# Fitting a nanobody to a DUF721 protein

A glutamate stands out among the largely hydrophobic helical side chains at this site on the target, a DUF721 domain-containing protein from Saprospiraceae. All structures and outcomes here are computed predictions, untested by experiment.

Target sequence: MQGDNNRPLKEWLQVFAQSPQLRAKLYQTRIEKMWVELMGPVISGYTQRIKLDGHVLLLFIESSSLKSELTIMKENIRTLVNERLGEDFVTEVRVL

Starting nanobody: EVQLVESGGGLVQAGGSLRLSCVASGITDKLRLMAWYRQPPGNERDWVATIVGDLTDYADSVKGRFTVSRDNAKNTLYLQMNSLEPEDTATYYCWDLMNMIWGQGTLVTVSS

Co-folded model of the target and the binder:
Amino acid sequence: MQGDNNRPLKEWLQVFAQSPQLRAKLYQTRIEKMWVELMGPVISGYTQRIKLDGHVLLLFIESSSLKSELTIMKENIRTLVNERLGEDFVTEVRVL
Amino acid sequence: EVQLVESGGGLVQAGGSLRLSCVASGITDKLRLMAWYRQPPGNERDWVATIVGDLTDYADSVKGRFTVSRDNAKNTLYLQMNSLEPEDTATYYCWDLMNMIWGQGTLVTVSS
């Protein structure tokens, strides 16, 4: 008898996906993967850390030249990230 | 309006070489972050190479064989592909982050 004691993992995943705190953590993981996919391992290696603090995406960049280029492209990065997330979640990008 | 047009694809035997071009039109500034992706038949787009400022990077599967470069005077991105393998068969797309646009793609078929 498949009863309530086998309540599917899907229900718990749905609760996690609807939680604002868990959704932000899921989105950070997606952004981290997208960043590596876009930039590749060597260029992403200049990226010390990626952090999603609420709705603000923080990019910690070790290279002065890369930092300068990404700073010019902050709004483009914000839009790209939101497109991949499927909603207008990130409101600001900071390159630090 | 900015548009990207890829060219240079075709049929080539394994071991051969091709040079792809991606010409950007309608650019009001220089090309900044550009990338090449490829979509093998029946699969998702995979990252191939990125160029940003003086930095370039490549997928492990193409390192040493592919070279990305840029000619800002012509607003053109290039992908030199050497020692081609059948696994390189795909539609190749260029991507421009600044303008958030894809090209329409150019098909590369590598026969064994």
């Amino acid at each position: 008898m498949q009863g309530d004691n086998n309540r599917p993992l899907k229900e718990w995943l749905q609760v996690f996906a609807q939680s604002p705190q868990l959704r932000a953590k899921l989105y950070q993981t997606r952004i981290e993967k997208m960043w590596v996919e876009l930039m590749g391992p060597v260029i992403s290696g200049y990226t010390q850390r990626i952090k999603l603090d609420g709705h603000v995406l923080l990019l910690f960049i070790e290279s002065s030249s890369l930092k300068s280029e990404l700073t010019i492209m902050k709004e483009n990065i914000r839009t790209l990230v939101n497109e991949r997330l499927g909603e207008d979640f990130v409101t600001e990008v900071r390159v630090l | 309006e900015v548009q990207l047009v890829e060219s240079g694809g075709g049929l080539v035997q394994a071991g051969g070489s091709l040079r792809l071009s991606c010409v950007a039109s309608g650019i009001t500034d220089k090309l900044r972050l550009m990338a090449w992706y490829r979509q093998p038949p029946g699969n998702e787009r995979d990252w191939v190479a990125t160029i940003v400022g003086d930095l370039t990077d490549y997928a492990d599967s193409v390192k040493g064989r592919f070279t990305v470069s840029r000619d800002n005077a012509k607003n053109t991105l290039y992908l030199q592909m050497n020692s081609l393998e059948p696994e390189d068969t795909a539609t190749y797309y260029c991507w421009d982050l600044m303008n958030m646009i894809w090209g329409q793609g150019t098909l590369v078929t590598v026969s064994s």

Numbering is sequential along each chain, and every change is in the binder. Initially, its CDR1 loop meets that glutamate, target Glu69, and nearby Met73. CDR2 reaches target Val42, Tyr46 and Leu66, while CDR3 lies along target Asn76 to Leu80. Each candidate is built from and compared with the reference, the best design so far.

## Around target Glu69 and Met73

What happens with Arg32 to Phe in CDR1 and Met98 to Ser in CDR3?

Result: The candidate ranks worse. Phe32 touches target Glu69 but loses arginine's salt bridge to it and the packing against target Ile72 and Met73. Ser98 keeps a backbone hydrogen bond to target Asn76 but leaves Met73. Either change could be responsible.

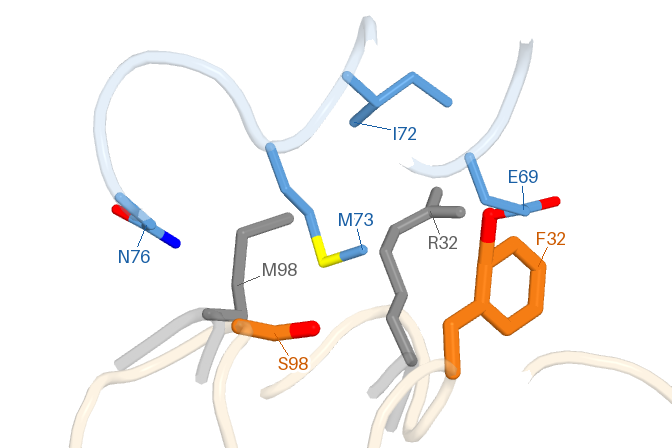
Arg32 to Phe and Met98 to Ser, old side chains in gray and new in orange, with target Glu69, Ile72, Met73 and Asn76 in blue. Throughout, dashed lines are the polar contacts of just the one model drawn; the text counts only contacts that most of the models share.

How does Arg32 to Val fare?

Result: Predicted binding is weaker. Valine touches target Glu69 and Met73, but it is too short to reach Ile72 and cannot form a salt bridge, which probably explains the loss.

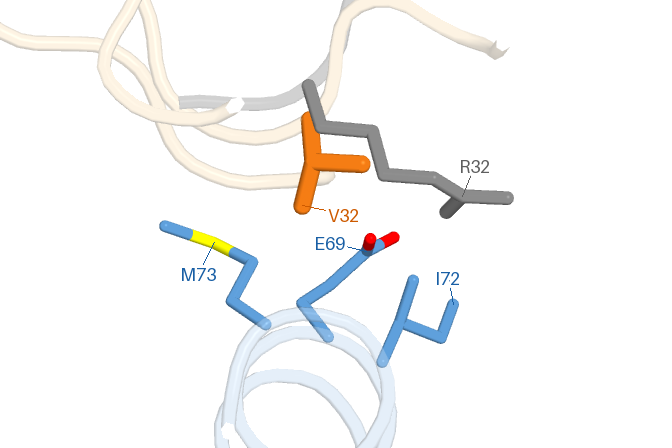
Arg32 to Val beside target Glu69, Ile72 and Met73.

What about Gly53 to Ala in CDR2 with Leu97 to Ala in CDR3?

Result: This is a predicted gain, and both changes enter the reference. Ala53 rests against target Ser65 and Glu69, where glycine has no lasting contact, and binder Asp54 gains a hydrogen bond to Ser65. Ala97 gives up target Met73 and Asn76 and only grazes Leu38. The contacts suggest that CDR2 supplies the benefit, but neither change is tested alone.

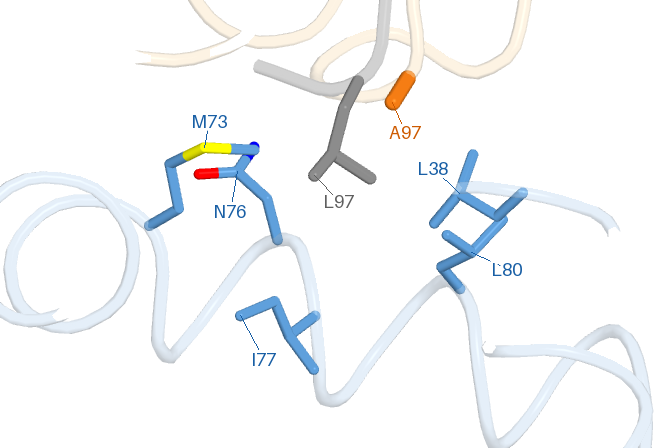
Leu97 to Ala among target Leu38, Met73, Asn76 and Leu80.

What follows from Lys30 to Arg and Arg32 to Tyr in CDR1, with Asn99 to Tyr in CDR3?

Result: The candidate ranks better and becomes the reference. Where lysine only brushes target Glu69, Arg30 forms a salt bridge, as does binder framework Arg70. Tyr32 loses its predecessor's bridge but lies across target Glu69, Ile72 and Met73. Position 99 has no steady contact either way. Charge pairing seems to pass to other residues while the ring handles packing, although the changes cannot be credited separately.

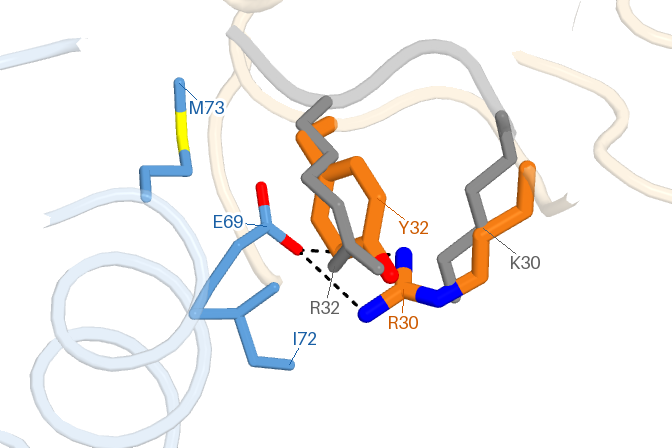
Lys30 to Arg and Arg32 to Tyr with target Glu69, Ile72 and Met73.

What does Met98 to Lys do in CDR3?

Result: The ranking is about the same, so the reference keeps methionine. Both residues touch target Asn76 and hydrogen-bond to it through the backbone, an interaction that plausibly depends little on the side chain.

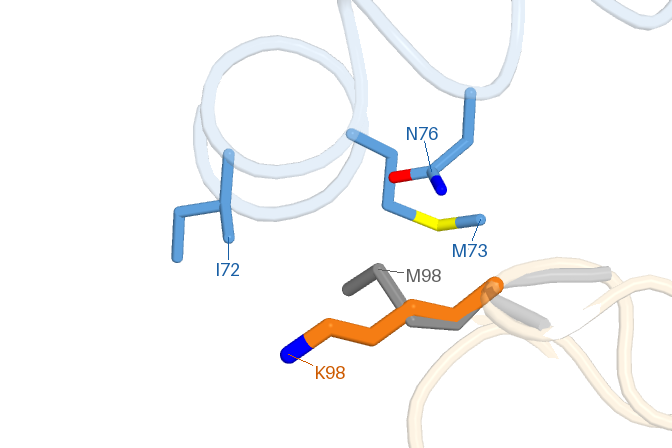
Met98 to Lys near target Ile72, Met73 and Asn76.

## From the turn at target Gly40 to the Glu69 helix

How do Leu33 to Thr in CDR1 and Asp57 to Asn in CDR2 fare?

Result: Predicted binding is much weaker. Thr33 trades leucine's hydrophobic contacts with target Leu38, Met39 and Met73 for a hydrogen bond to Glu69. Asn57 still touches target Val42 but loses aspartate's hydrogen bonds to the Val42 and Ile43 backbone. The new polar contact apparently cannot repay these losses.

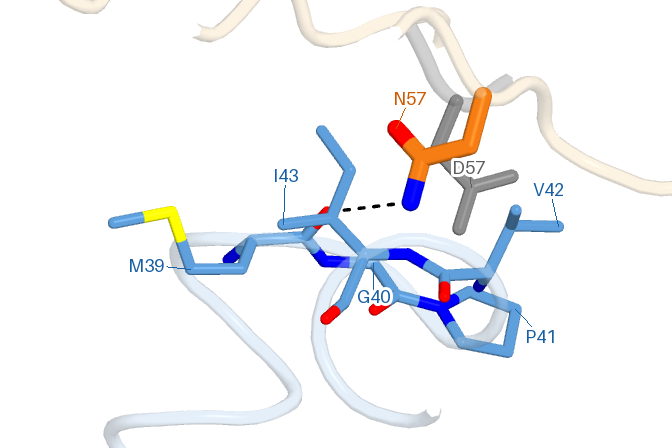
Asp57 to Asn beside target Met39 through Ile43.

What is the effect of Tyr32 to Lys in CDR1?

Result: It ranks worse. Lysine keeps target Ile72 and Met73 but loses contact with Glu69, despite their opposite charges. Binder Ala53 and Arg70 also lose their polar links to Glu69, suggesting that the ring helps organize this cluster.

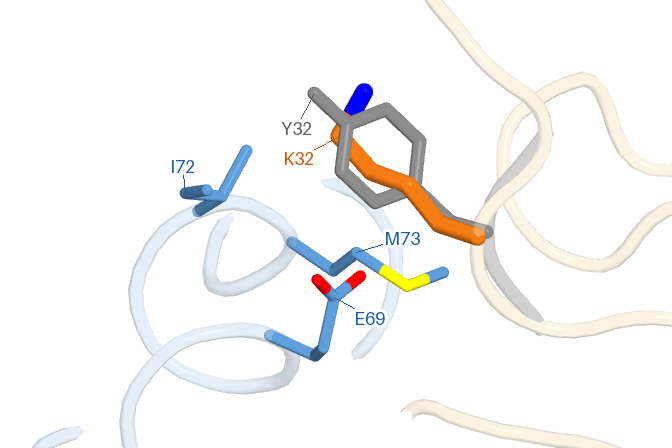
Tyr32 to Lys with target Glu69, Ile72 and Met73.

What comes of Val52 to Ala and Asp57 to Glu in CDR2?

Result: The pair brings a large predicted loss. Ala52 only skims target Ile43, Leu66 and Glu69, which valine packs against. Glu57 retains the charge but loses the hydrogen bonds to the target Val42 and Ile43 backbone, perhaps because it is too long. Binder Thr50 also loses its bond to target Leu38.

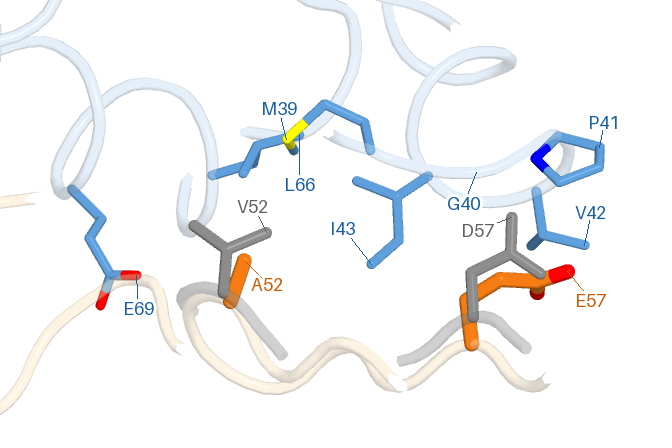
Val52 to Ala and Asp57 to Glu with target Val42, Ile43, Leu66 and Glu69.

What about Asp57 to Ser?

Result: Predicted binding is stronger, and Ser57 joins the reference. Serine keeps the hydrogen bonds to the target Val42 and Ile43 backbone and also bonds to that of Met39. Its small hydroxyl can both donate and accept, which likely suits a turn that exposes both amide and carbonyl groups.

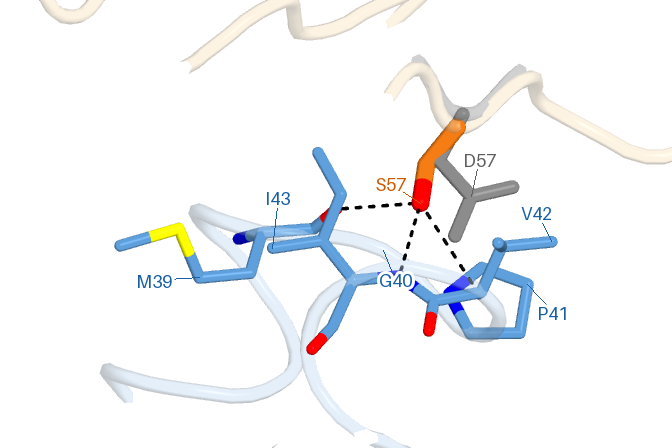
Asp57 to Ser against target Met39 through Ile43.

How do Ala53 to Ile in CDR2 and Ala97 to Asp in CDR3 compare?

Result: The candidate ranks far worse, with no reliable placement on the target. In the reference, Ala53 sits against target Ser65 and Glu69, and Ala97 grazes target Met73 and Asn76. Crowding by isoleucine or a charge near hydrophobic surface could be the cause.

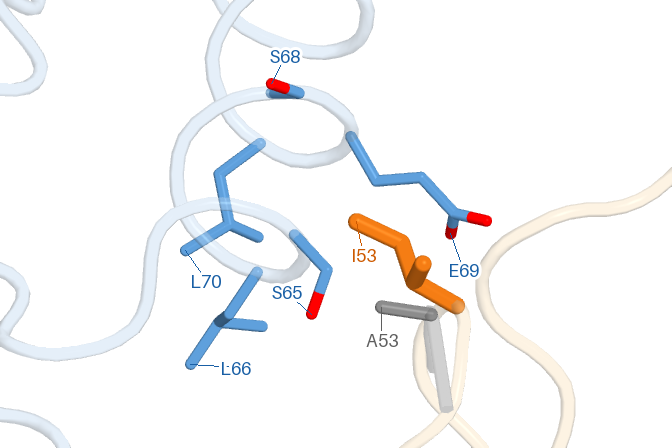
Ala53 to Ile, overlaid on the reference pose, with target Ser65, Leu66 and Glu69.

What happens with Thr50 to Gln, Ser57 to Ile and Tyr58 to Phe, all in CDR2?

Result: The predicted loss is large, and the binder shifts. Gln50 touches target Ile43, and Ile57 meets target Val42 and Tyr46, but both positions lose their hydrogen bonds to the target backbone. Phe58 loses a faint contact with target Pro41. Binder Arg30 no longer pairs with target Glu69, while binder Asp54 brings a like charge close to it. The lost backbone bonds may be what positions the binder.

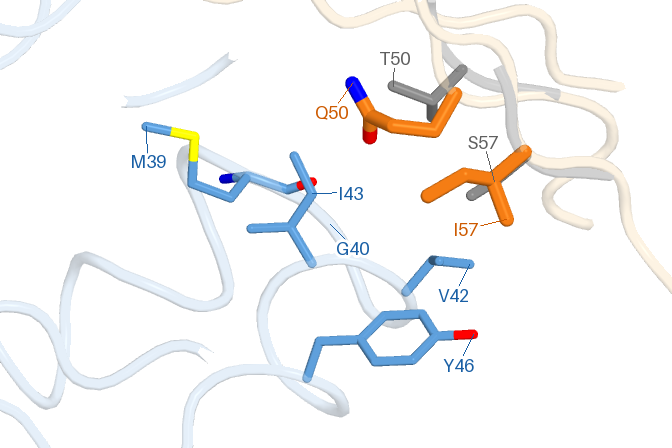
Thr50 to Gln and Ser57 to Ile near target Val42, Ile43 and Tyr46, with the old binder overlaid on the new pose.

## The surface around target Met39, Ile43 and Leu66

What do Tyr32 to Phe and Leu33 to Val do in CDR1?

Result: Together they rank far worse, and the pose becomes uncertain. One removes a hydroxyl from the ring beside target Glu69, and the other shortens the side chain touching target Leu38, Met39 and Met73. The contacts do not explain so large an effect.

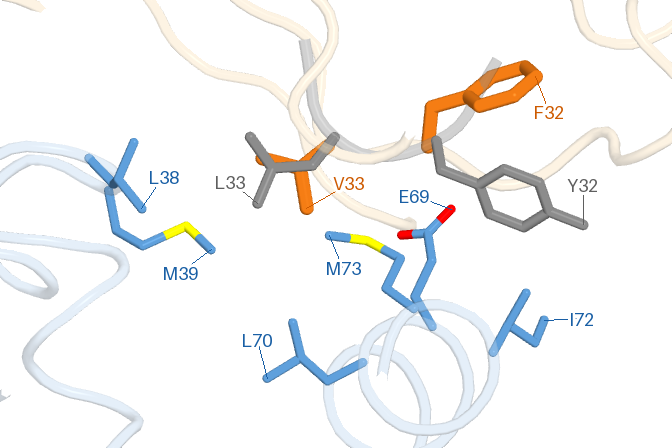
Tyr32 to Phe and Leu33 to Val with target Leu38, Met39, Glu69 and Met73.

How does Thr50 to Ala fare in CDR2?

Result: Predicted binding is far weaker, and no dependable pose emerges. Threonine hydrogen-bonds to the target Leu38 backbone while nestling against Met39 and Ile43. Alanine lacks both its hydroxyl and its branching methyl, so either role, or both, may matter.

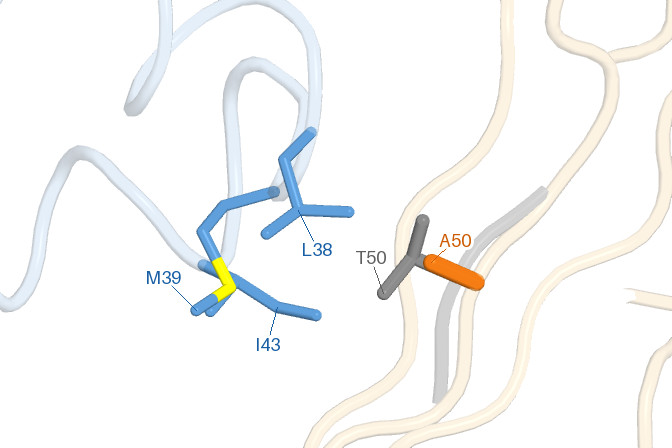
Thr50 to Ala, overlaid on the reference pose, with target Leu38, Met39 and Ile43.

What about Leu55 to Asp, Ser57 to Arg and Tyr58 to Glu in CDR2?

Result: This is a large predicted loss, without a trustworthy pose. Leu55 covers target Ile43, Tyr46 and Leu66, a hydrophobic patch probably ill suited to aspartate, and arginine may overfill serine's place at the turn. The share of position 58, previously just brushing target Pro41, is unknown.

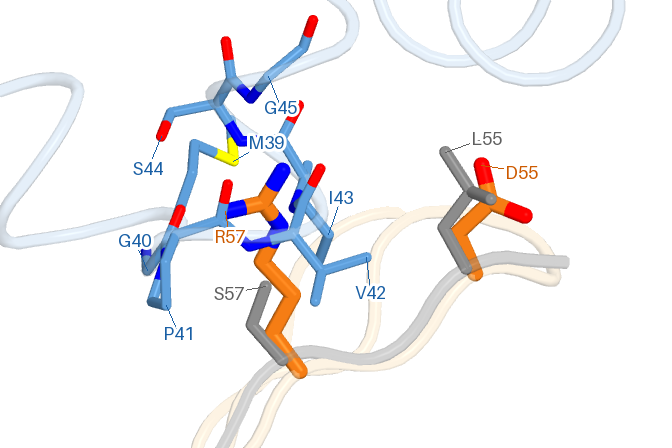
Leu55 to Asp and Ser57 to Arg, overlaid on the reference pose, with target Met39 through Gly45.

What follows from Tyr32 to Phe in CDR1, with Thr50 to Asn and Ser57 to Glu in CDR2?

Result: The candidate ranks far worse and cannot be placed confidently. All three positions lose a hydroxyl, including those facing the target backbone from Leu38 to Ile43. Polarity alone may not replace their geometry.

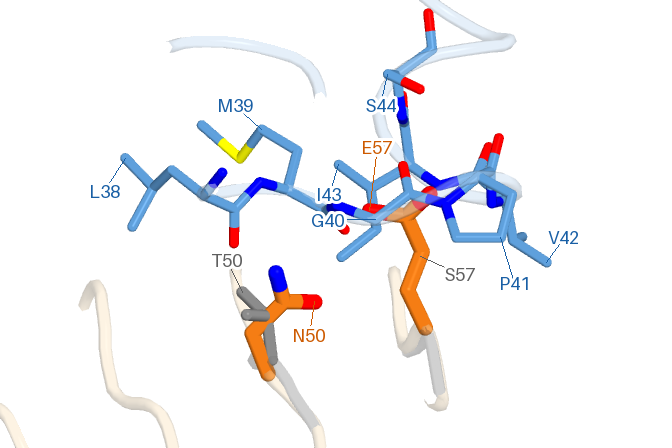
Thr50 to Asn and Ser57 to Glu, overlaid on the reference pose, with target Leu38 through Ser44.

How do Val52 to Leu, Asp54 to Leu and Tyr58 to Phe fare in CDR2?

Result: Predicted binding weakens greatly, leaving the pose unresolved. Leu52 may crowd valine's space among target Ile43, Leu66 and Glu69, and Leu54 cannot reproduce aspartate's hydrogen bond to target Ser65. Neither is separated from the change at peripheral position 58.

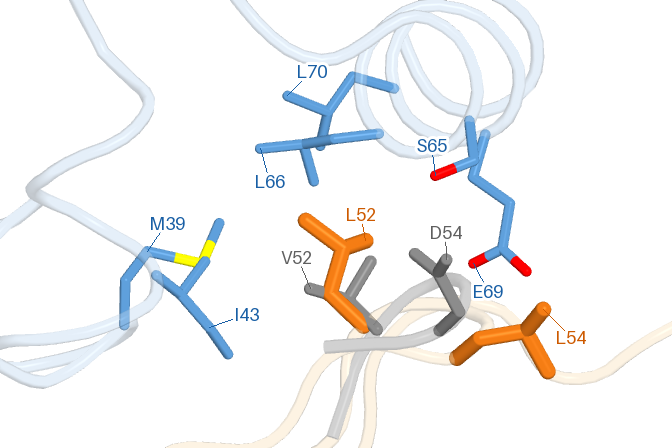
Val52 to Leu and Asp54 to Leu, overlaid on the reference pose, with target Ile43, Ser65, Leu66 and Glu69.

What comes of Leu33 to Val in CDR1 with Val52 to Ala in CDR2?

Result: Predicted binding is essentially unchanged, and the reference stays. Val33 loses target Leu38 but keeps Met39 and Met73, while Ala52 retains only target Ile43. New contacts, binder Ala53 with target Leu66 and binder Met98 with target Met73, may compensate. The earlier losses involving Val33 or Ala52 may therefore owe more to their accompanying changes.

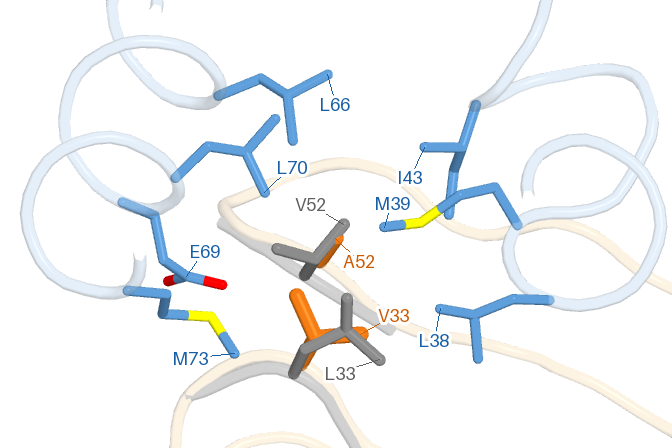
Leu33 to Val and Val52 to Ala among target Met39, Ile43, Leu66 and Met73.

What happens with Tyr32 to Asp in CDR1 and Ser57 to Arg in CDR2?

Result: A large predicted loss follows, with no credible pose. Aspartate would replace the ring with a negative charge beside target Glu69, and arginine is probably too bulky to copy serine's bonds to the target backbone.

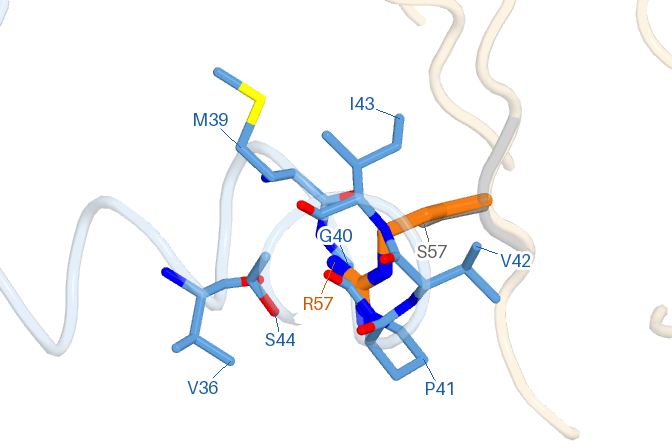
Ser57 to Arg, overlaid on the reference pose, with target Met39 through Ser44.

What about Thr56 to Tyr and Ser57 to Glu in CDR2?

Result: The pair ranks far worse, and its placement is uncertain. Thr56 only grazes target Val42 and Ile43, whereas Ser57 bonds to their backbone. Glutamate is thus the likelier cause, though tyrosine's bulk could contribute.

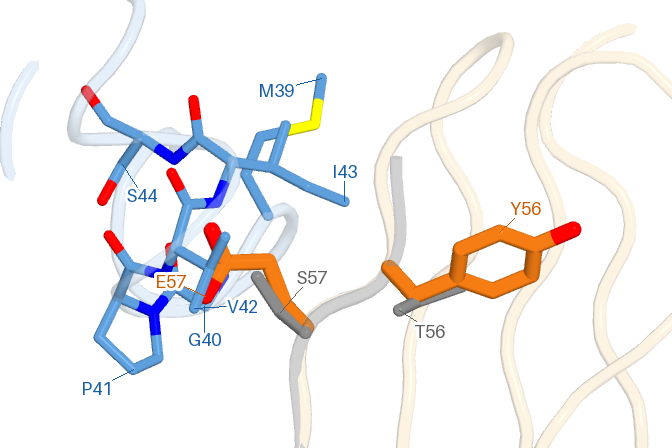
Thr56 to Tyr and Ser57 to Glu, overlaid on the reference pose, with target Met39 through Ser44.

## The whole interface

The best design carries Lys30 to Arg, Arg32 to Tyr, Gly53 to Ala, Asp57 to Ser, Leu97 to Ala and Asn99 to Tyr. It ranks far better than the start, and its interface is predicted with confidence.

Final sequence: EVQLVESGGGLVQAGGSLRLSCVASGITDRLYLMAWYRQPPGNERDWVATIVADLTSYADSVKGRFTVSRDNAKNTLYLQMNSLEPEDTATYYCWDAMYMIWGQGTLVTVSS

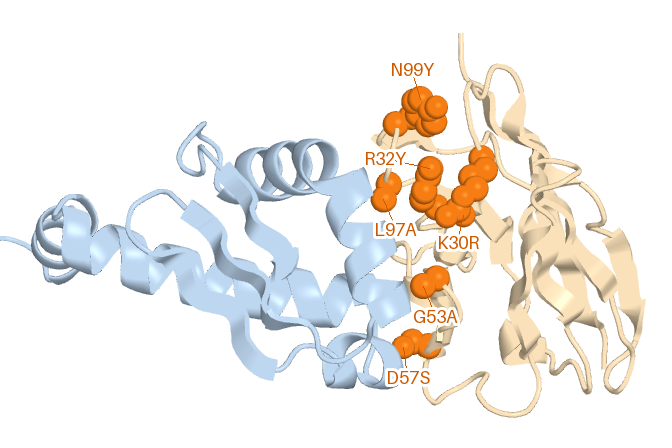
The final complex, with the target pale blue, the binder pale orange and side chains that differ from the start as orange spheres.

The predictions favor small hydroxyl side chains, binder Thr50 and Ser57, bonded to the target backbone between Leu38 and Ile43. Each is supported by a change tested alone. Around target Glu69, they favor positive partners in binder Arg30 and Arg70, a tyrosine at 32 and a compact Ala53, with Asp54 bonding to target Ser65.

Hydrophobic binder residues at 33, 52 and 55 cover the surface between these anchors, and binder Trp95 and Met100 meet target Leu80. Positions 33 and 52 tolerate shrinking together, and 98 accepts lysine.

The predictions disfavor alanine at 50 and valine or lysine at 32. On the less direct evidence of combined changes, they also argue against long or bulky residues at 57, added bulk at 50, 52 or 53, and acidic side chains facing target Glu69 or the hydrophobic patch.